# Designing a minibinder for an OmpR/PhoB-type domain-containing protein

Our target is a bacterial OmpR/PhoB-type domain-containing protein.

Target sequence: MGKIFVLSVTDHEEYILSRIMEIIATEPGFDHTVSSHPCNILVFPGLELRLKERTVHRNGELISMTHREFATLAYLANHPSWVFSAGQIYEEVWGGDGENCGTAVASVIGQIRRKLTPDMPKAGYIRTVLGSGYKFEVPQGMAE

Starting minibinder: NKIFSMKANRETLTLREKKSGEEIVINIFIFKVRYVDGSSLIGLALFESKDEKEVDKQMEIYFKEFKNFAQ

Backbone model:
């Protein structure tokens, strides 16, 4: 039924997608509802996240993660190169119900690092930005 | 050109015909690849289905095709 077509766009991709949605949604004689879904799949060199299934594959091998480990990794990976404080991560993953503990975040990040890059955990996909927090970044040399 | 990252998203557009009340569910699969040189490609696919299992399966098929095209 549907076909894949490919556009090479830069700053206009949201506009183009919005125009396509508008054409479909304005059919006379119909009411419409738009539902957005969270990102389903993220793929990086050596790492694949499936957000609906809550699975992580490292070089094709399924990696077992706890709920909080997966949620932390997914949160950061949805925003590559963005720096998030421990407080921001805690609020997103634990919920905004009052406990603000950088130790809990650091512990979860440590487990993720050991699971994904056991040989060099701190040189892996989650980087510490001193004084600021953590970011997701593909390790140099893994871009193919 | 080397792939830096890929994403796969889904949007759902539900159309309801005013006269009959019948619904048409159009799934829009959005695939994005970003290359190391900073360029990107976006793939779009439409799939009409109310069956979430069918939608999940079709998204996997189209994503695989997109990955092959983007490499």
């Amino acid at each position: 039924m549907g076909k894949i077509f490919v556009l090479s766009v830069t700053d206009h991709e949201e506009y183009i997608l919005s125009r396509i949605m508008e054409i479909i949604a304005t059919e006379p004689g119909f009411d419409h509802t738009v539902s957005s879904h969270p990102c389903n799949i993220l793929v990086f060199p050596g790492l694949e996240l499936r957000l609906k299934e809550r699975t992580v594959h490292r070089n094709g091998e399924l990696i077992s993660m706890t709920h909080r480990e997966f949620a932390t990794l997914a949160y950061l990976a949805n925003h590559p190169s963005w720096v998030f404080s421990a407080g921001q991560i805690y609020e997103e993953v634990w919920g905004g119900d009052g406990e603000n503990c950088g130790t809990a975040v650091a512990s979860v990040i440590g487990q993720i690092r050991r699971k994904l890059t056991p040989d060099m955990p701190k040189a892996g996909y989650i980087r510490t930005v001193l004084g600021s927090g953590y970011k997701f970044e593909v390790p140099q040399g893994m871009a193919e | 050109n080397k792939i830096f990252s890929m994403k796969a998203n889904r949007e759902t557009l539900t159309l309801r015909e005013k006269k009959s009340g019948e619904e048409i569910v159009i799934n829009i699969f959005i695939f994005k690849v970003r290359y190391v040189d900073g360029s990107s490609l976006i793939g779009l696919a439409l799939f009409e289905s109310k069956d979430e299992k069918e939608v999940d399966k079709q998204m996997e098929i189209y994503f695989k095709e997109f990955k092959n095209f983007a490499q």

Every structure and effect here is a prediction, with no binding measurements behind it.

## A binder loop and the first strand

We begin with Val36Pro, in a binder loop where the valine rests against the target's Ala143. The predicted binding outcome, compared with the starting design, is a gain, and this mutant becomes the running best. Proline only grazes Ala143, while the binder's Lys67 picks up a salt bridge to the target's Glu48. Proline restricts the backbone, so it may help by steadying the loop.

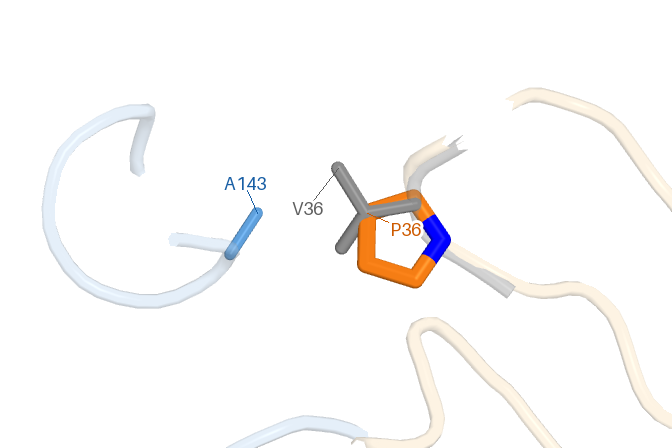
Val36Pro beside the target's Ala143, with the old side chain gray, the new one orange and target residues blue, as in all close-ups. The close-ups each come from a single predicted structure, whose polar contacts are dashed; a bond that most other predictions lack is treated as absent in the text.

Next is Glu11Lys, in the binder's first strand, where the glutamate brushes the target's Met21 and the stretch from Val34 to His37. As a result of this swap, predicted affinity is neither gained nor lost, so we keep glutamate. Lysine lies against the target's Met21 and hydrogen-bonds to its Ser36. The sign of the charge seems to matter little here.

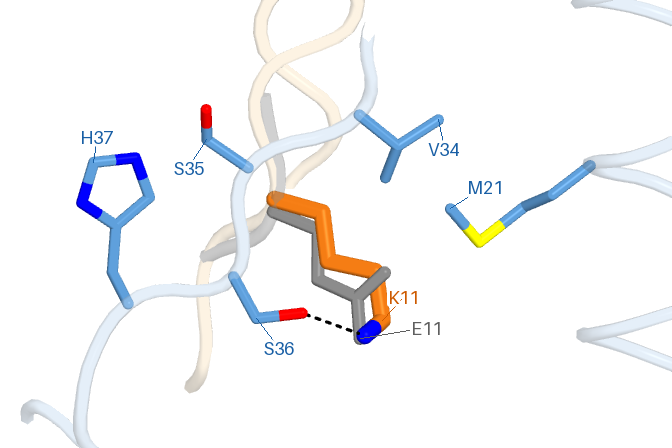
Glu11Lys with the target's Met21, Val34, Ser35, Ser36 and His37.

Now take Leu13Glu/Phe69Trp. The binder's Leu13 nestles against the target's Ile24, Ala25 and His32, and Phe69, in the binder's helix, meets the target's Val6. With both swaps introduced, computed affinity falls, and we drop them. Tryptophan still reaches Val6, and glutamate hydrogen-bonds to His32 while lying against the target's Met21 and Ile24. Putting a charge on that greasy patch is probably costly, though we cannot separate the two swaps.

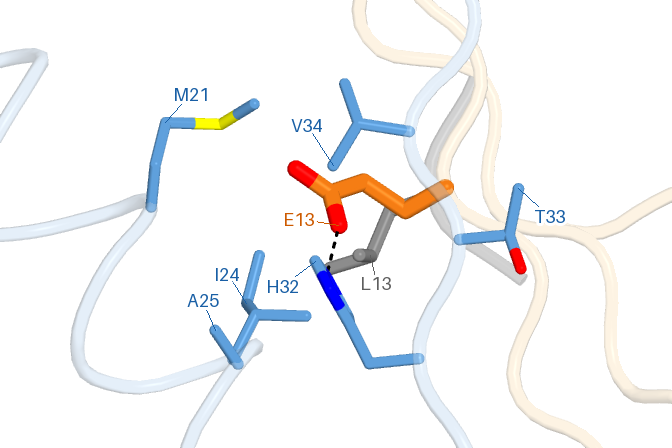
Leu13Glu with the target's Met21, Ile24, Ala25, His32, Thr33 and Val34.

Farther along the strand we try Glu17Phe, where the glutamate leans on the target's Phe30. Against the running best, the predicted outcome is a loss, so glutamate stays. The new ring also meets Phe30, but the binder's Ile24 loses its contact there. The ring may simply displace a useful neighbor.

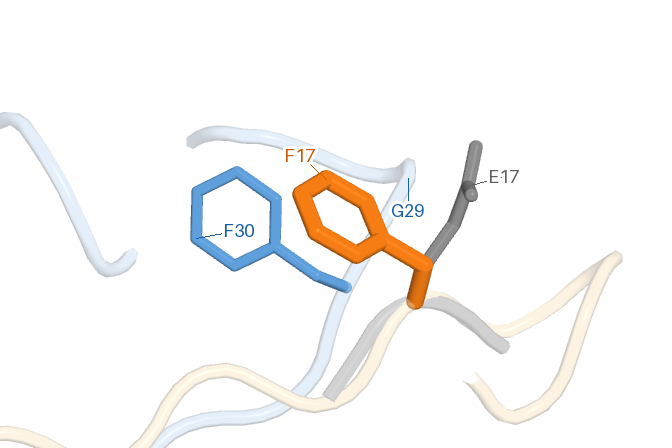
Glu17Phe with the target's Gly29 and Phe30.

## The third strand, the helix and their surroundings

Ser40Leu/Ala45Leu changes the binder's third strand. The serine skims the target's Val9, Thr10 and Glu13, and the alanine skims its Lys3 and Ile4. Affinity is predicted to be neither gained nor lost, and we leave the pair behind. Leu40 makes a backbone hydrogen bond with Val9, and Leu45 settles against Ile4. Closer contact, then, need not bring a benefit.

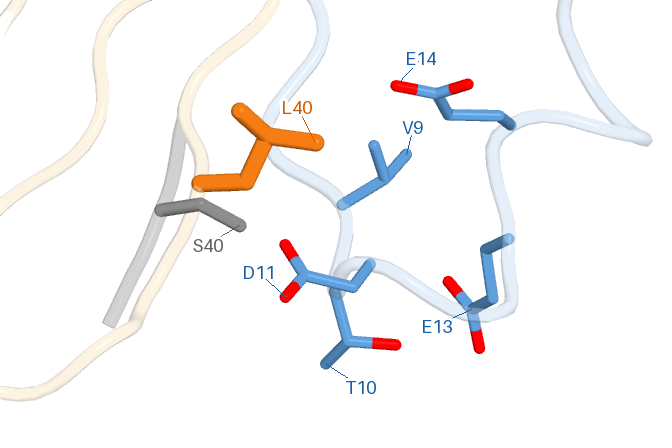
Ser40Leu with the target's Val9, Thr10, Asp11, Glu13 and Glu14.

Consider Glu11Asp/Phe63Met. We have seen the light contacts of the binder's Glu11; its Phe63, in the helix, covers the target's Ile41, Val43 and Glu48. With these swaps, modelled affinity falls sharply, and neither is kept. Aspartate hydrogen-bonds to the target's Ser36. Methionine retains only Ile41, and the binder's Met59 comes away from the target's Asn40. Losing the broad aromatic ring is a plausible cause, although aspartate, which suits strands poorly, may contribute.

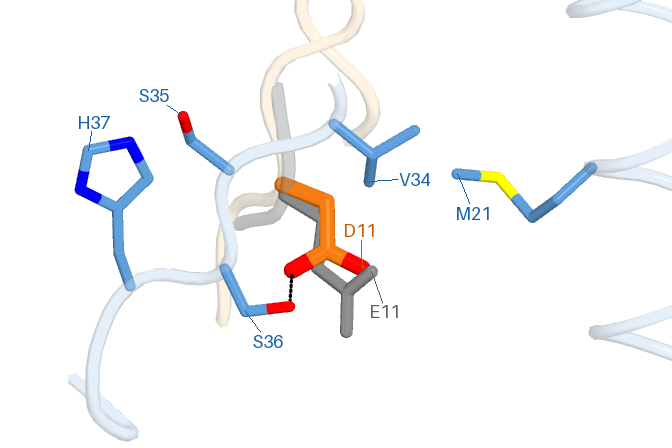
Glu11Asp with the target's Met21, Val34, Ser35, Ser36 and His37.

Near the binder's N-terminus, Lys2Gly removes a side chain from a residue that hydrogen-bonds to the backbone of the target's Met142 and Glu144. The predicted binding outcome is a wash, and lysine remains. Glycine makes no lasting contact, which suggests that those bonds to the target's tail are worth little.

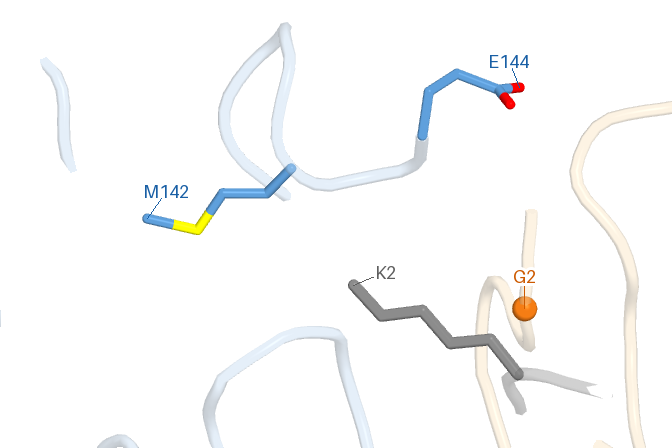
Lys2Gly with the target's Met142 and Glu144.

## Strand pairing and nearby positions

In Thr12Glu/Glu65Gln, the binder's threonine starts out paired with the backbone of the target's Ser35 and hydrogen-bonded to its His37, while Glu65 grazes the target's Ile4. Predicted affinity is essentially unchanged, so the running best stands. Glu12 keeps the pairing but loses the His37 bond, and Gln65 has no stable contact. The binder's Ile42 and Leu44 also lose backbone bonds to the target's Leu7 and Phe5. The contacts don't explain why this costs so little.

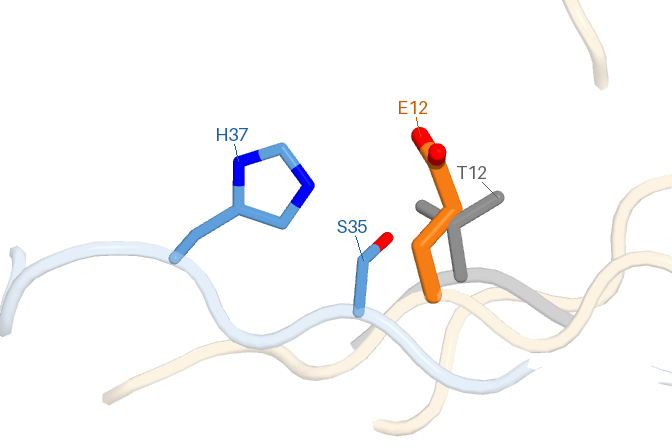
Thr12Glu with the target's Ser35 and His37.

Arg10Lys alters a binder residue that lies against the target's His37 and pairs with its backbone. With lysine introduced, computed affinity falls, so we keep arginine. Both contacts survive, as does the charge, leaving no clear explanation. Perhaps arginine's flat guanidinium group suits the histidine ring better.

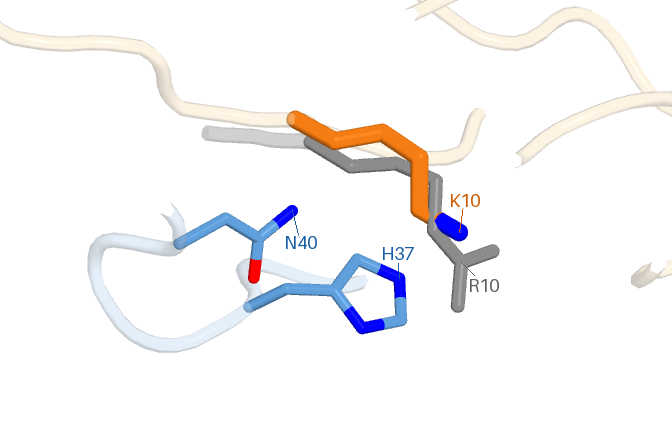
Arg10Lys with the target's His37 and Asn40.

We return to the binder loop for Pro36His, where proline just brushes the target's Ala143. The predicted outcome relative to the running best is a large loss, and proline stays. Histidine presses against Ala143 and hydrogen-bonds to its backbone, but the binder's Phe66 loses the target's Val6. Both valine and histidine touch Ala143 more than proline does and fare worse, so loop shape probably matters more than that contact.

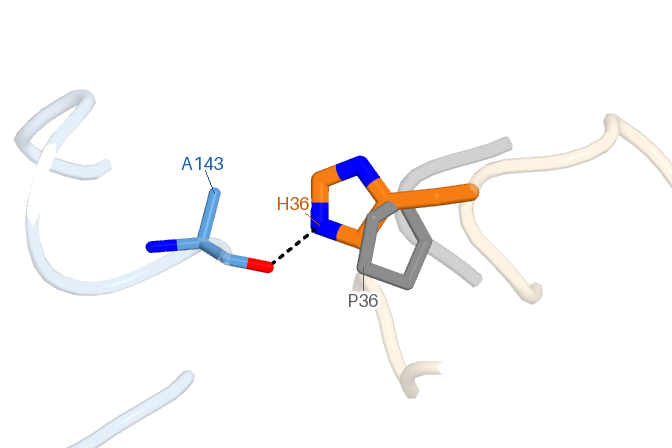
Pro36His with the target's Ala143.

Now for Ala8Lys/Phe66Tyr. The binder's Ala8 pairs with the backbone of the target's Asn40 and Ile41 and tucks against Ile41, while Phe66 rests on the target's Ile4 and Val6. As a result of these swaps, much of the predicted affinity is lost, and we discard them. The complex cannot be placed with confidence, so we have no new contacts to trust. A long, charged lysine may not fit where alanine sat, or tyrosine's hydroxyl may be unwelcome among nonpolar side chains.

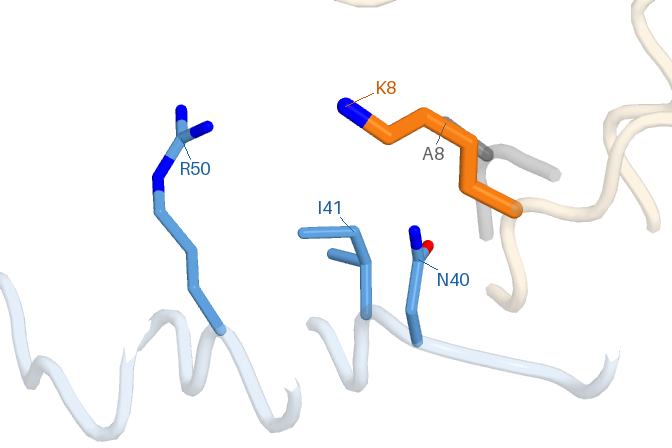
Ala8Lys with the target's Asn40, Ile41 and Arg50.

Thr12Ser trims a methyl group from the binder residue that bonds to the target's Ser35 and His37. With serine introduced, modelled affinity holds steady, and we stay with threonine. Both bonds persist. Taken with the glutamate mutant, this suggests a tolerant position whose main job is backbone pairing.

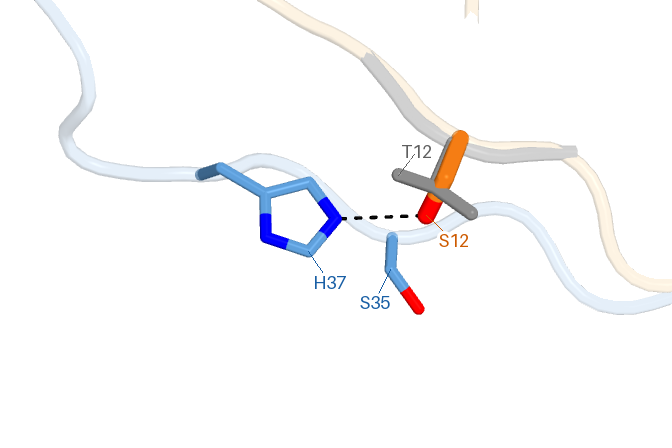
Thr12Ser with the target's Ser35 and His37.

Next comes Met6Leu, where the binder's methionine pairs with the backbone of the target's Val43 and touches its side chain. The predicted binding outcome is a gain, and Leu6 joins Pro36 in the running best. The contacts themselves look the same. Leucine is branched and less flexible, so it may fit the same nonpolar spot while giving up less freedom.

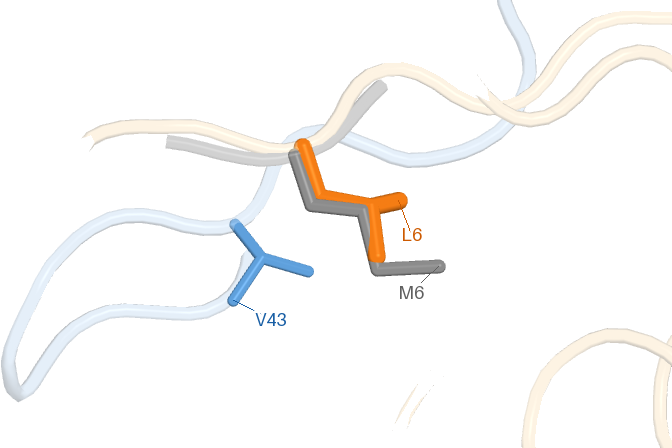
Met6Leu with the target's Val43.

## The edges of the interface

Asp37Lys reverses a charge in a binder loop, at a residue with no lasting hold on the target. Predicted affinity is neither gained nor lost, so aspartate remains. Lysine finds no partner either, which probably explains the indifference.

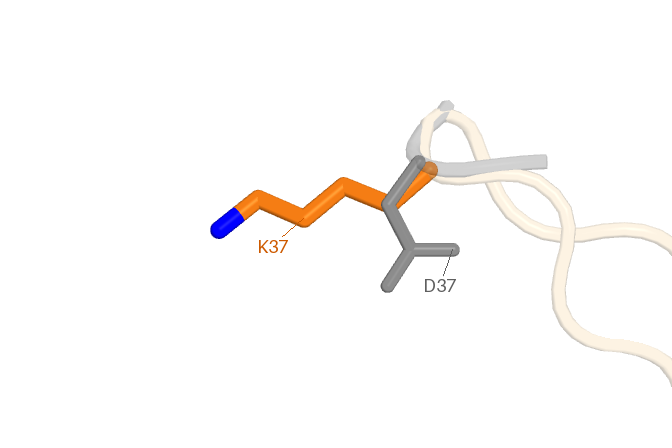
Asp37Lys, with no target residue near enough to draw.

With Asn9Ser we are back in the binder's first strand, where asparagine lightly touches the target's Pro38, Cys39 and Asn40. Computed affinity holds steady, and we do not adopt the swap. Serine merely grazes Cys39 and Asn40, apparently replacing one loose fit with another.

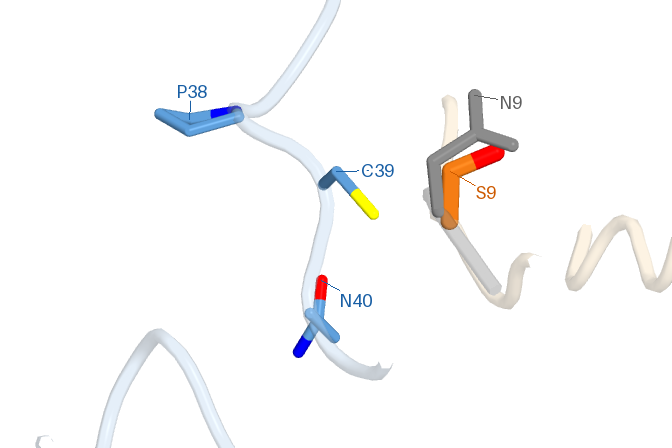
Asn9Ser with the target's Pro38, Cys39 and Asn40.

Asn9Thr/Glu22Lys changes that same asparagine along with Glu22, which sits in the binder's second strand without a steady target contact. Against the running best, the predicted outcome is a gain, and both swaps are carried forward. Threonine sits against the target's Cys39, the binder's Thr12 closes on the target's His37, and Lys22 makes no lasting contact. Threonine favors strands and has a methyl group that serine lacks, which could explain the difference, but Lys22 may contribute through overall charge.

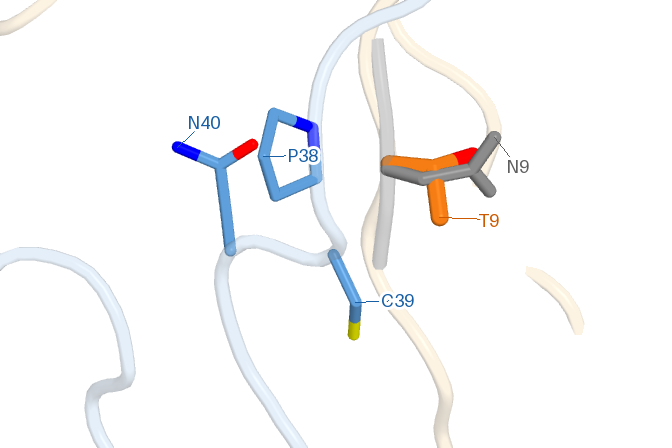
Asn9Thr with the target's Pro38, Cys39 and Asn40.

## What this target wants

The best design overall carries Met6Leu/Asn9Thr/Glu22Lys/Val36Pro. It is predicted to bind far better than the start, with a confidently modelled interface.

Final sequence: NKIFSLKATRETLTLREKKSGKEIVINIFIFKVRYPDGSSLIGLALFESKDEKEVDKQMEIYFKEFKNFAQ

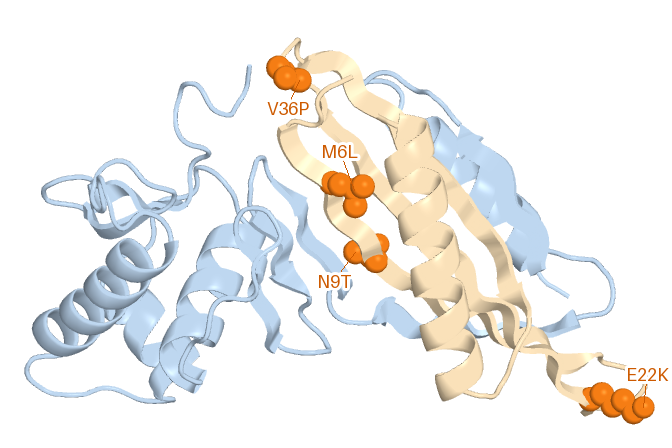
The final complex, with the target pale blue, the binder pale orange and the side chains that differ from the start as orange spheres.

The predictions favor a binder that pairs backbones with the target's strands. Binder positions 6 to 18 follow the target from Val43 back to Gly29, while the binder's Ile42 and Leu44 pair with the target's Leu7 and Phe5. Along the first strand, the favored choices are leucine at 6 against the target's Val43, arginine at 10 against its His37, and proline farther on in the loop at 36. Evidence from paired swaps points, less firmly, to a small residue at 8, threonine at 9 together with lysine at 22, and a nonpolar side chain at 13.

In the binder's helix, the favored design keeps phenylalanines at 63, 66 and 69, over the target's Ile41, Val43 and Val6. Its Asp56, Glu60 and Lys67 form salt bridges to the target's Lys52, Arg50 and Glu48, though no swap tests them. Binder positions 2, 12 and 37 appear tolerant, and 11 accepts lysine.

The predictions argue against lysine at binder position 10, phenylalanine at 17 and histidine at 36. More tentatively, they discourage charges at 8 and 13 and replacing the helix's phenylalanines. They favor a snug fit along the paired strands over simply adding contacts.